Target, a DUF1842 domain-containing protein from Kordia: MSTLIIRGTMGSTVNLNSPIVNFNLTADPETHKVHGSVEITLGNPGDKPYKGNVTGTLYATGFKQFVKVISLNGYIPSNNPITPIEFGFNANMGLEADGEGVAGFNFKGQHFEELPVTYKIMEL

Starting antibody Fv: VH: QVQLKQSGPGLVQPSQSLSITCTVSGFSLTDNSIHWVRQSPGKGLEWLGVIFSDGDTLYNTPFTSRLSINKDNSKSQVFFKMNSLQSNDTAIYYCARKPSYPPRGLDYWGQGTLVTVSA VL: DILLTQSPVILSVSPGERVSFSCRASQSVSTKLHWYQQRTNGSPRLLIKYADELESGIPSRFSGSGSGTDFTLSINSVESEDIADYYCQQNQQAPLTFGAGTKLELK

A model of the two together, with the target as the first chain:
């Protein structure tokens, strides 16, 4: 099976107050390993995005409407370049066959759930 | 019969742009990705990027600021453009096919385009 | 980036001899390792895909083996038309990378 490139967004792009996570992932369906990067915007105008690396897992599933589930975790550096602080990030996504899905994530002590997902998959 | 035909060789002055057209036949760009690879004495075979069947792209990091790959599915053409060439960009540039499904290597390659950047 | 190290740099053999080419990856590429032949003035030609699958139209004297980090291309009886450079390539992750090649020549 080919290595997959999975790109997409968690959150509503039409709601300015929605958190947004842009993800760019490489996944190996044979080993179930995922790695990549995320860009996180928490919905406050003027705030710079948080960017960092993540790892995780991918499984094919027949659970409800989902065809794939992805779990991500990582430590994301502060968007303030003076401080060497990192924040924990965890996310779970259910991907549907039509390029849509549902996700939730934890970041900086906040929990977000039932976020819409839009994604594409390309084979490397 | 699968073919990838590249536009001919070029002599490029420093800081100028390179454009190569890869014209394909025997397959559809909507079912295949096209990769770009160059070959030079200094760095050997070096992957530059890919345009996927859906039109999305992925570039090798050193080239993200100066490389653009586009295509026209109806004309069966892929367009490679690289800006700000330096003498170390002298190489043979190839386009190569990878089918989206089933999984394969880079199974068909263009004939190569020799690009010389004057010192 | 995944580094592919090919050895030796040059193989000198007589026709009819068995020869092996080595490719070692700096981290696991599973079976996503492919072999190409390049003759003088030619484009790369896919020989072996996914470590051990012979590409259609490639002579059966070619074979591949390995997984993870250690891969081998073999020719069980070298012919004069096999004189070329041989490259390994991985697509486990971007950027795709190639080995530096092994040149096959006749004694």
């Amino acid at each position: 099976m080919s290595t997959l490139i999975i790109r997409g967004t968690m959150g509503s792009t039409v709601n300015l107050n929605s958190p947004i996570v842009n993800f760019n992932l490489t996944a190996d369906p044979e080993t179930h390993k995922v790695h990549g990067s995320v860009e996180i915007t928490l919905g406050n105008p003027g705030d710079k995005p948080y960017k960092g690396n993540v790892t995780g897992t991918l499984y094919a599933t027949g659970f409800k409407q989902f065809v794939k589930v992805i779990s991500l975790n990582g430590y994301i550096p502060s968007n303030n370049p003076i401080t060497p602080i990192e924040f924990g990030f965890n996310a779970n996504m259910g991907l549907e066959a039509d390029g849509e899905g549902v996700a939730g994530f934890n970041f900086k002590g906040q929990h977000f759930e039932e976020l819409p997902v839009t994604y594409k998959i390309m084979e490397l | 019969q699968v073919q990838l035909k590249q536009s001919g060789p070029g002599l490029v002055q420093p800081s100028q742009s390179l454009s190569i057209t890869c014209t394909v036949s025997g397959f559809s760009l909507t079912d295949n990705s096209i990769h770009w690879v160059r070959q030079s004495p200094g760095k050997g075979l070096e992957w530059l990027g890919v345009i996927f069947s859906d039109g999305d792209t992925l570039y090798n990091t050193p080239f993200t600021s100066r490389l653009s790959i586009n295509k026209d599915n109806s004309k069966s053409q892929v367009f490679f453009k690289m800006n700000s060439l330096q003498s170390n960009d002298t190489a043979i540039y190839y386009c190569a096919r990878k089918p989206s499904y089933p999984p394969r290597g880079l199974d068909y390659w263009g004939q190569g385009t020799l690009v010389t950047v004057s010192a | 980036d995944i580094l592919l190290t090919q050895s030796p740099v040059i193989l000198s053999v007589s026709p009819g001899e068995r020869v092996s080419f080595s490719c070692r990856a700096s981290q696991s590429v599973s079976t996503k390792l492919h072999w190409y032949q390049q003759r003088t003035n030619g484009s790369p030609r896919l020989l072996i895909k996914y470590a051990d699958e012979l590409e259609s139209g490639i002579p059966s004297r070619f074979s591949g083996s390995g997984s993870g980090t250690d891969f081998t291309l073999s020719i069980n009886s070298v012919e004069s038309e096999d004189i070329a450079d041989y490259y390994c390539q991985q697509n486990q992750q971007a950027p795709l990378t190639f080995g530096a090649g092994t040149k096959l020549e006749l004694k």

The site joined the two ends of the target chain, including strand residues Ile5, Arg7, Asp28 and Met122 and loop residues Thr3, Glu30 and the terminal Leu124. Binder residues carry H: (heavy) or L: (light) and are numbered sequentially along each chain; unprefixed residues are the target's. All structures and binding effects are predictions, not experimental findings. Each design was built on and compared with the baseline, the best design up to that point.

## Design 1

Tyrosine in place of L:Ala94 weakened predicted binding. The alanine, in CDR-L3, had packed against Leu124. The variant could not be placed reliably on the target, perhaps because the ring was too bulky.

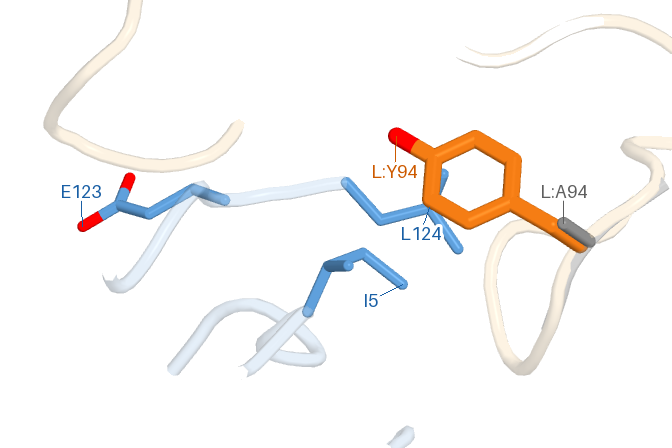
Tyrosine (orange) in place of L:Ala94 (gray), overlaid on the baseline pose near target residues Ile5, Glu123 and Leu124 (blue). These views use one predicted model apiece and draw its polar contacts as dashes; the description keeps to bonds found in a majority of the models.

## Design 2

With leucine in place of H:Lys98 (CDR-H3) and tyrosine in place of L:Ala94, predicted binding went down. Both original residues had lain against Leu124, and no dependable pose emerged. The tyrosine was already unfavorable alone, so the leucine's effect remained unclear.

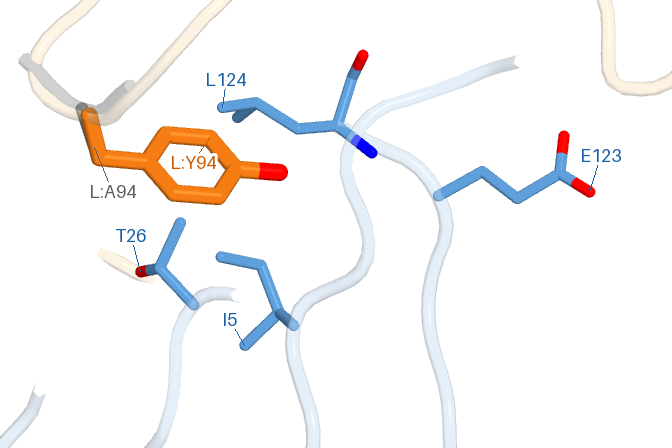
Tyrosine in place of L:Ala94, overlaid on the baseline pose near Ile5, Thr26, Glu123 and Leu124.

## Design 3

Given tyrosine in place of H:Asp56, the binder was expected to bind about as well as before. The CDR-H2 aspartate had formed a salt bridge with Arg7 and touched Met122; tyrosine instead packed against Arg7 and hydrogen-bonded to Asn24. H:Asp54 gained a salt bridge to Arg7, while H:Thr57 lost its backbone hydrogen bond to it. These exchanges apparently balanced, and the baseline stood.

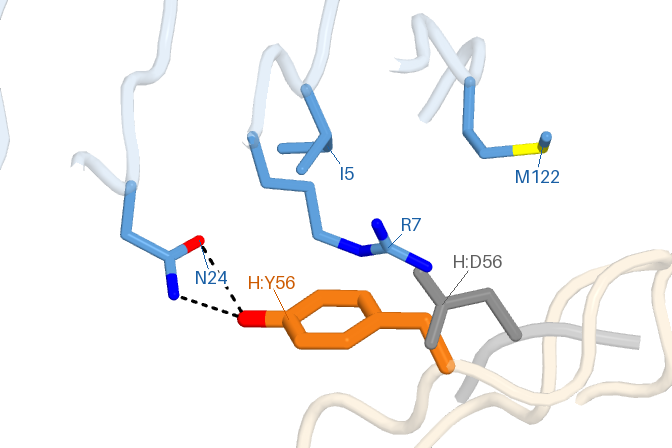
Tyrosine in place of H:Asp56, with Ile5, Arg7, Asn24 and Met122.

## Design 4

With glutamate in place of L:Gln92 and tyrosine in place of L:Leu96, the modelled target was engaged less well than by the baseline. In CDR-L3, the glutamine had hydrogen-bonded to Asp28 and, through its backbone, to Thr3, while the leucine had packed against Leu124. The new pose was uncertain. Repulsion from Asp28 or crowding at Leu124 could have been responsible.

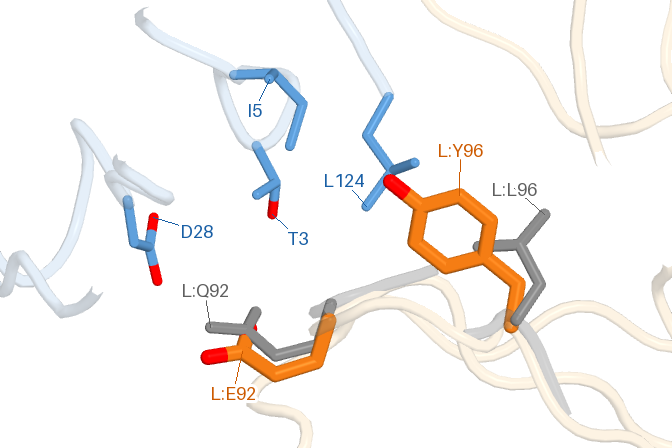
Glutamate in place of L:Gln92 and tyrosine in place of L:Leu96, overlaid on the baseline pose near Thr3, Asp28 and Leu124.

## Design 5

Glutamate in place of L:Asn91 improved predicted binding. The CDR-L3 asparagine had hydrogen-bonded to the backbone of Leu124, whereas the glutamate bonded through its own backbone to Thr3. L:Lys32, in CDR-L1, gained a hydrogen bond to Thr3 and lost its salt bridge with Glu30. The benefit may have come from this shift toward Thr3, since the new carboxylate had no evident target partner. This design became the baseline.

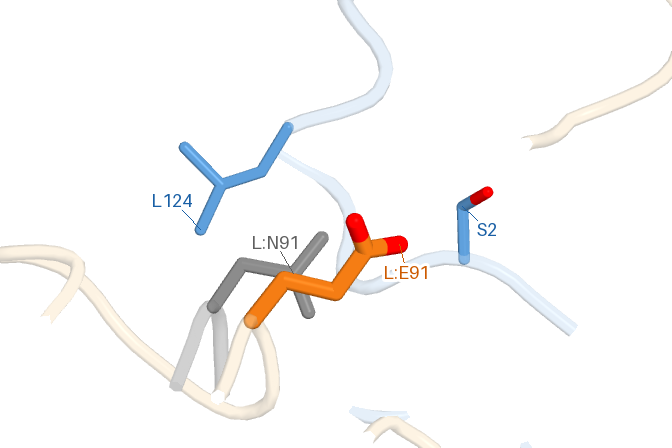
Glutamate in place of L:Asn91, with Ser2 and Leu124.

## Design 6

With tryptophan in place of H:Phe52 and glutamine in place of H:Asp56, predicted binding went up. The CDR-H2 phenylalanine had packed only against Met122. The larger indole also reached Ile5 and Leu124, and the residue hydrogen-bonded to the backbone of Glu123. Glutamine kept the Met122 contact but traded the aspartate's salt bridges, by then to Arg7 and Lys120, for a hydrogen bond to Arg7. H:Leu58 lost contact with Ile5.

Broader hydrophobic coverage could explain the gain, although neither substitution was tested alone. Both were carried forward.

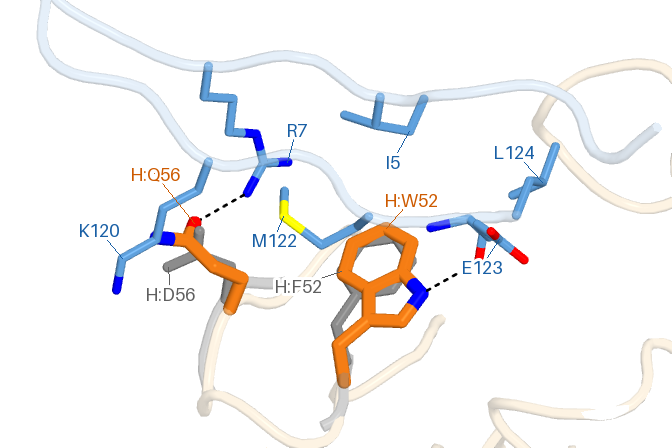
Tryptophan in place of H:Phe52 and glutamine in place of H:Asp56, with Ile5, Arg7, Lys120, Met122, Glu123 and Leu124.

## Design 7

Given tyrosine in place of both H:Trp52 and L:Ala94, the binder was expected to bind far worse. No trustworthy pose was obtained. The design removed the indole spanning Ile5, Met122 and Leu124 and repeated an unfavorable substitution beside Leu124, so either could have contributed.

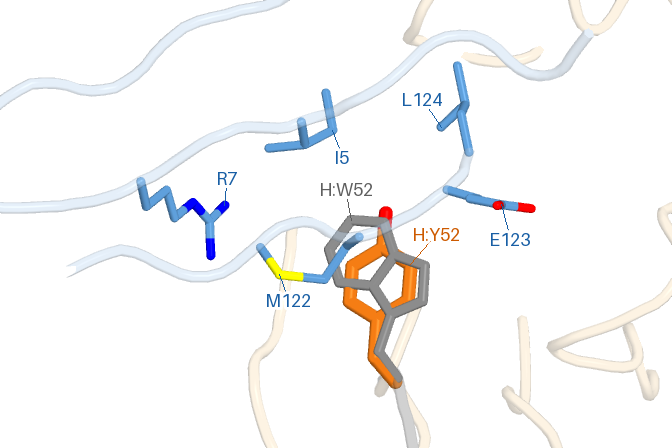
Tyrosine in place of H:Trp52, overlaid on the baseline pose near Ile5, Arg7, Met122, Glu123 and Leu124.

## Design 8

With serine in place of H:Gln56 and alanine in place of L:Leu96, the modelled target was engaged far less well than by the baseline. The binder's placement was unreliable. The shorter side chains may have fallen short of Arg7 and Met122 on one side and Leu124 on the other, but their effects could not be separated.

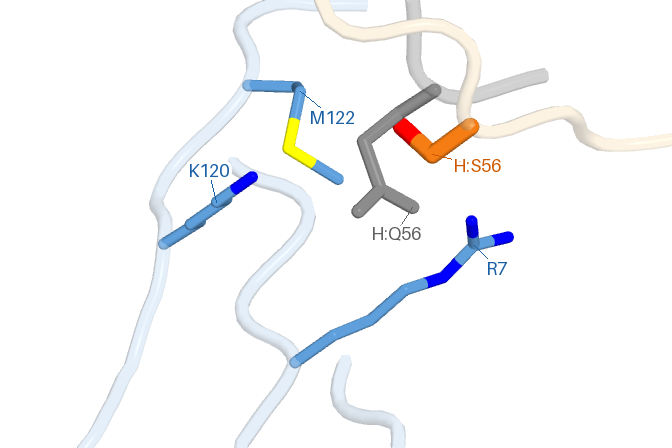
Serine in place of H:Gln56, with Arg7, Lys120 and Met122.

## Design 9

Tryptophan in place of H:Asp54 greatly weakened predicted binding. The CDR-H2 aspartate had only grazed Lys120 and Met122, and the variant had no credible pose. Such light contact did not explain the loss, though added bulk or removal of an acid near Lys120 might have mattered.

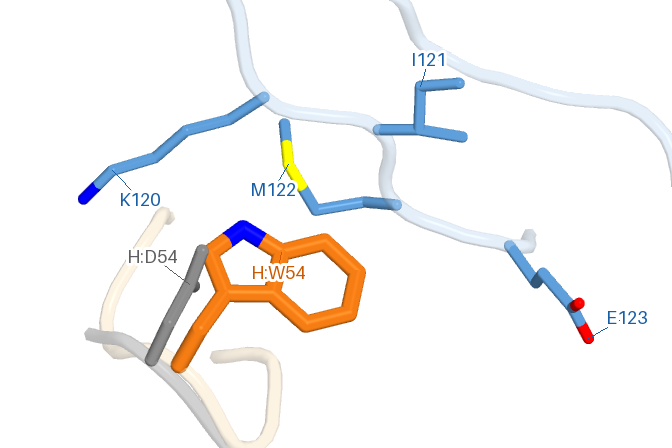
Tryptophan in place of H:Asp54, overlaid on the baseline pose near Lys120, Ile121, Met122 and Glu123.

## Design 10

With isoleucine in place of L:Gln92, predicted binding went down. The backbone hydrogen bond to Thr3 survived, but the nonpolar side chain could not bond to Asp28. L:Lys32 also gave up its hydrogen bond to Thr3 and regained its salt bridge with Glu30. The result suggested that Asp28 was better served by a hydrogen-bond donor.

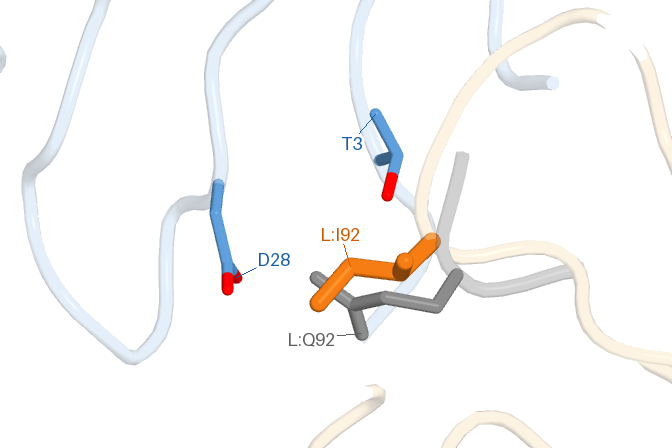
Isoleucine in place of L:Gln92, with Thr3 and Asp28.

## Design 11

Given arginine in place of L:Leu96, the binder was expected to bind far worse. Leucine had offered Leu124 a nonpolar surface, which a long, charged side chain probably could not supply. The complex could not be modelled with confidence.

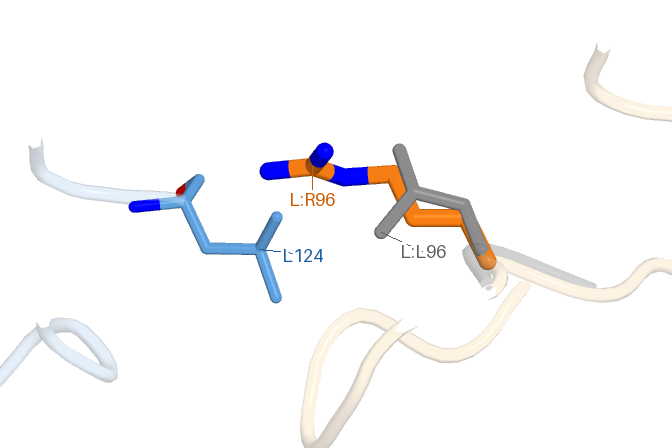
Arginine in place of L:Leu96, overlaid on the baseline pose near Leu124.

## Design 12

With glycine in place of H:Ser100, the modelled target was engaged less well than by the baseline. Both residues only brushed Glu123, so the contacts offered no explanation. Glycine may have made CDR-H3 more flexible.

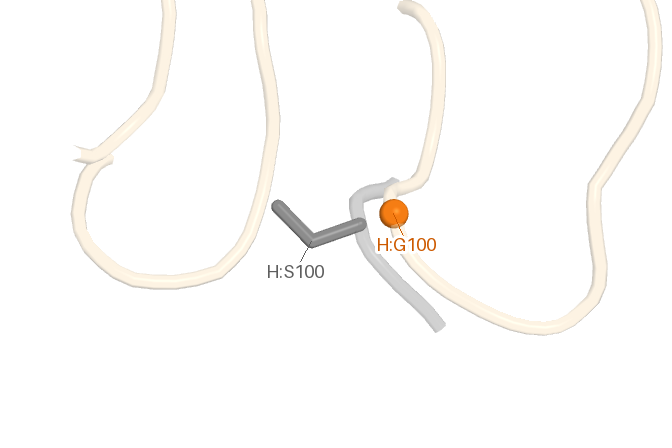
Glycine in place of H:Ser100, with no target residue near enough to be drawn.

## Design 13

Tryptophan in place of H:Lys98 greatly weakened predicted binding. In this baseline, the lysine both packed against Leu124 and hydrogen-bonded to its backbone. The variant had no reliable pose, possibly because a rigid ring could not replace a flexible chain ending in a charged donor.

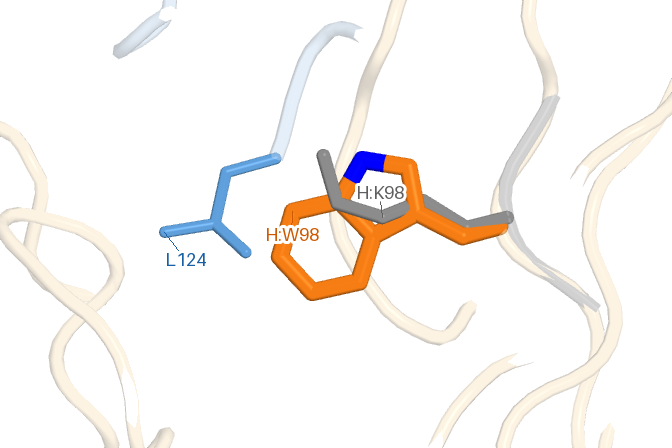
Tryptophan in place of H:Lys98, overlaid on the baseline pose near Leu124.

## Design 14

With glycine in place of L:Gln93, predicted binding went up. This CDR-L3 position made only marginal contact with Leu124 before and after, while H:Trp52 shifted its packing from Leu124 to Glu123. The contacts did not clearly explain the gain, though glycine may have let the loop settle differently. This design became the baseline.

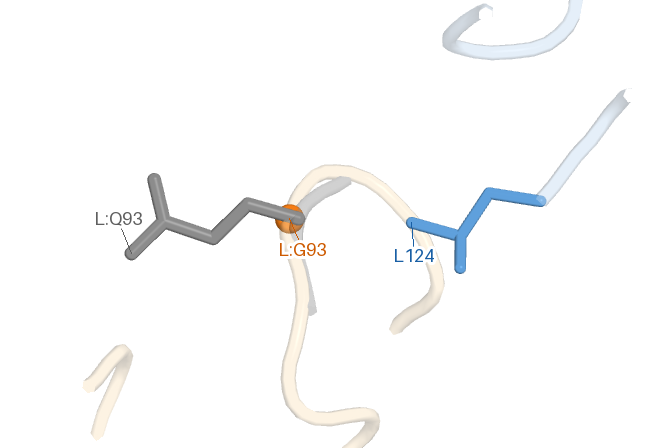
Glycine in place of L:Gln93, with Leu124.

## Design 15

Given leucine in place of H:Lys98, the binder was expected to bind worse. The packing and hydrogen bond at Leu124 disappeared, and the binder took a different pose, with the leucine against Gly46. This suggested that the lysine had helped anchor the original pose.

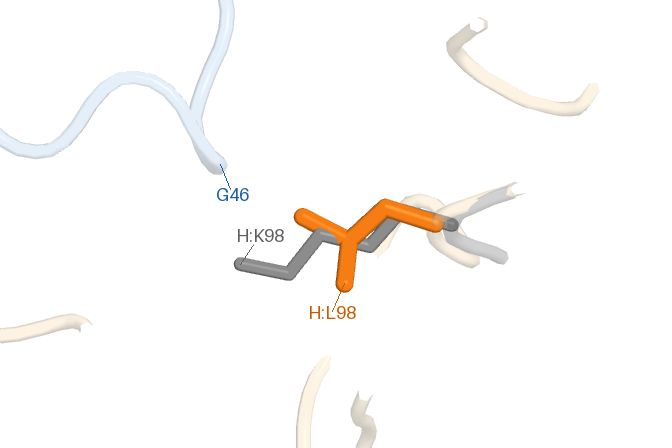
Leucine in place of H:Lys98 near Gly46, with the baseline binder overlaid on the new pose.

## Final design

Design 14 was the best overall: VH: QVQLKQSGPGLVQPSQSLSITCTVSGFSLTDNSIHWVRQSPGKGLEWLGVIWSDGQTLYNTPFTSRLSINKDNSKSQVFFKMNSLQSNDTAIYYCARKPSYPPRGLDYWGQGTLVTVSA VL: DILLTQSPVILSVSPGERVSFSCRASQSVSTKLHWYQQRTNGSPRLLIKYADELESGIPSRFSGSGSGTDFTLSINSVESEDIADYYCQQEQGAPLTFGAGTKLELK

It carried H:Trp52, H:Gln56, L:Glu91 and L:Gly93. Its predicted binding was far better than that of the starting design, with moderate confidence in the modelled interface.

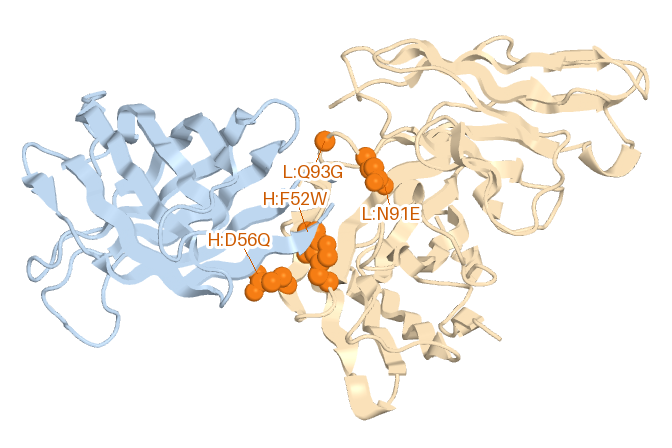
The final complex, with the target pale blue, the binder pale orange and side chains that differ from the start as orange spheres.

The predictions favored a close fit around Leu124, with a small residue at L:Ala94, an aliphatic one at L:Leu96, and H:Lys98 supplying both packing and a hydrogen bond. Beside it, they favored the pairing of H:Trp52, a large aromatic covering Ile5, Met122 and Glu123, with H:Gln56, a polar side chain long enough to reach Arg7. The H:Thr57 backbone also held Arg7, and a salt bridge from H:56 appeared dispensable.

Near the target's N-terminus, the preferred arrangement directed hydrogen-bond donors at polar and acidic residues: L:Gln92 at Thr3 and Asp28, L:Lys32 at the same pair and the Met1 backbone, and L:Ser30 at Glu30. L:Glu91 and L:Gly93 seemed to help largely indirectly. The predictions argued against bulky aromatics at L:94, H:54 or H:98, nonpolar side chains at L:92 or H:98, arginine at L:96 and glycine at H:100.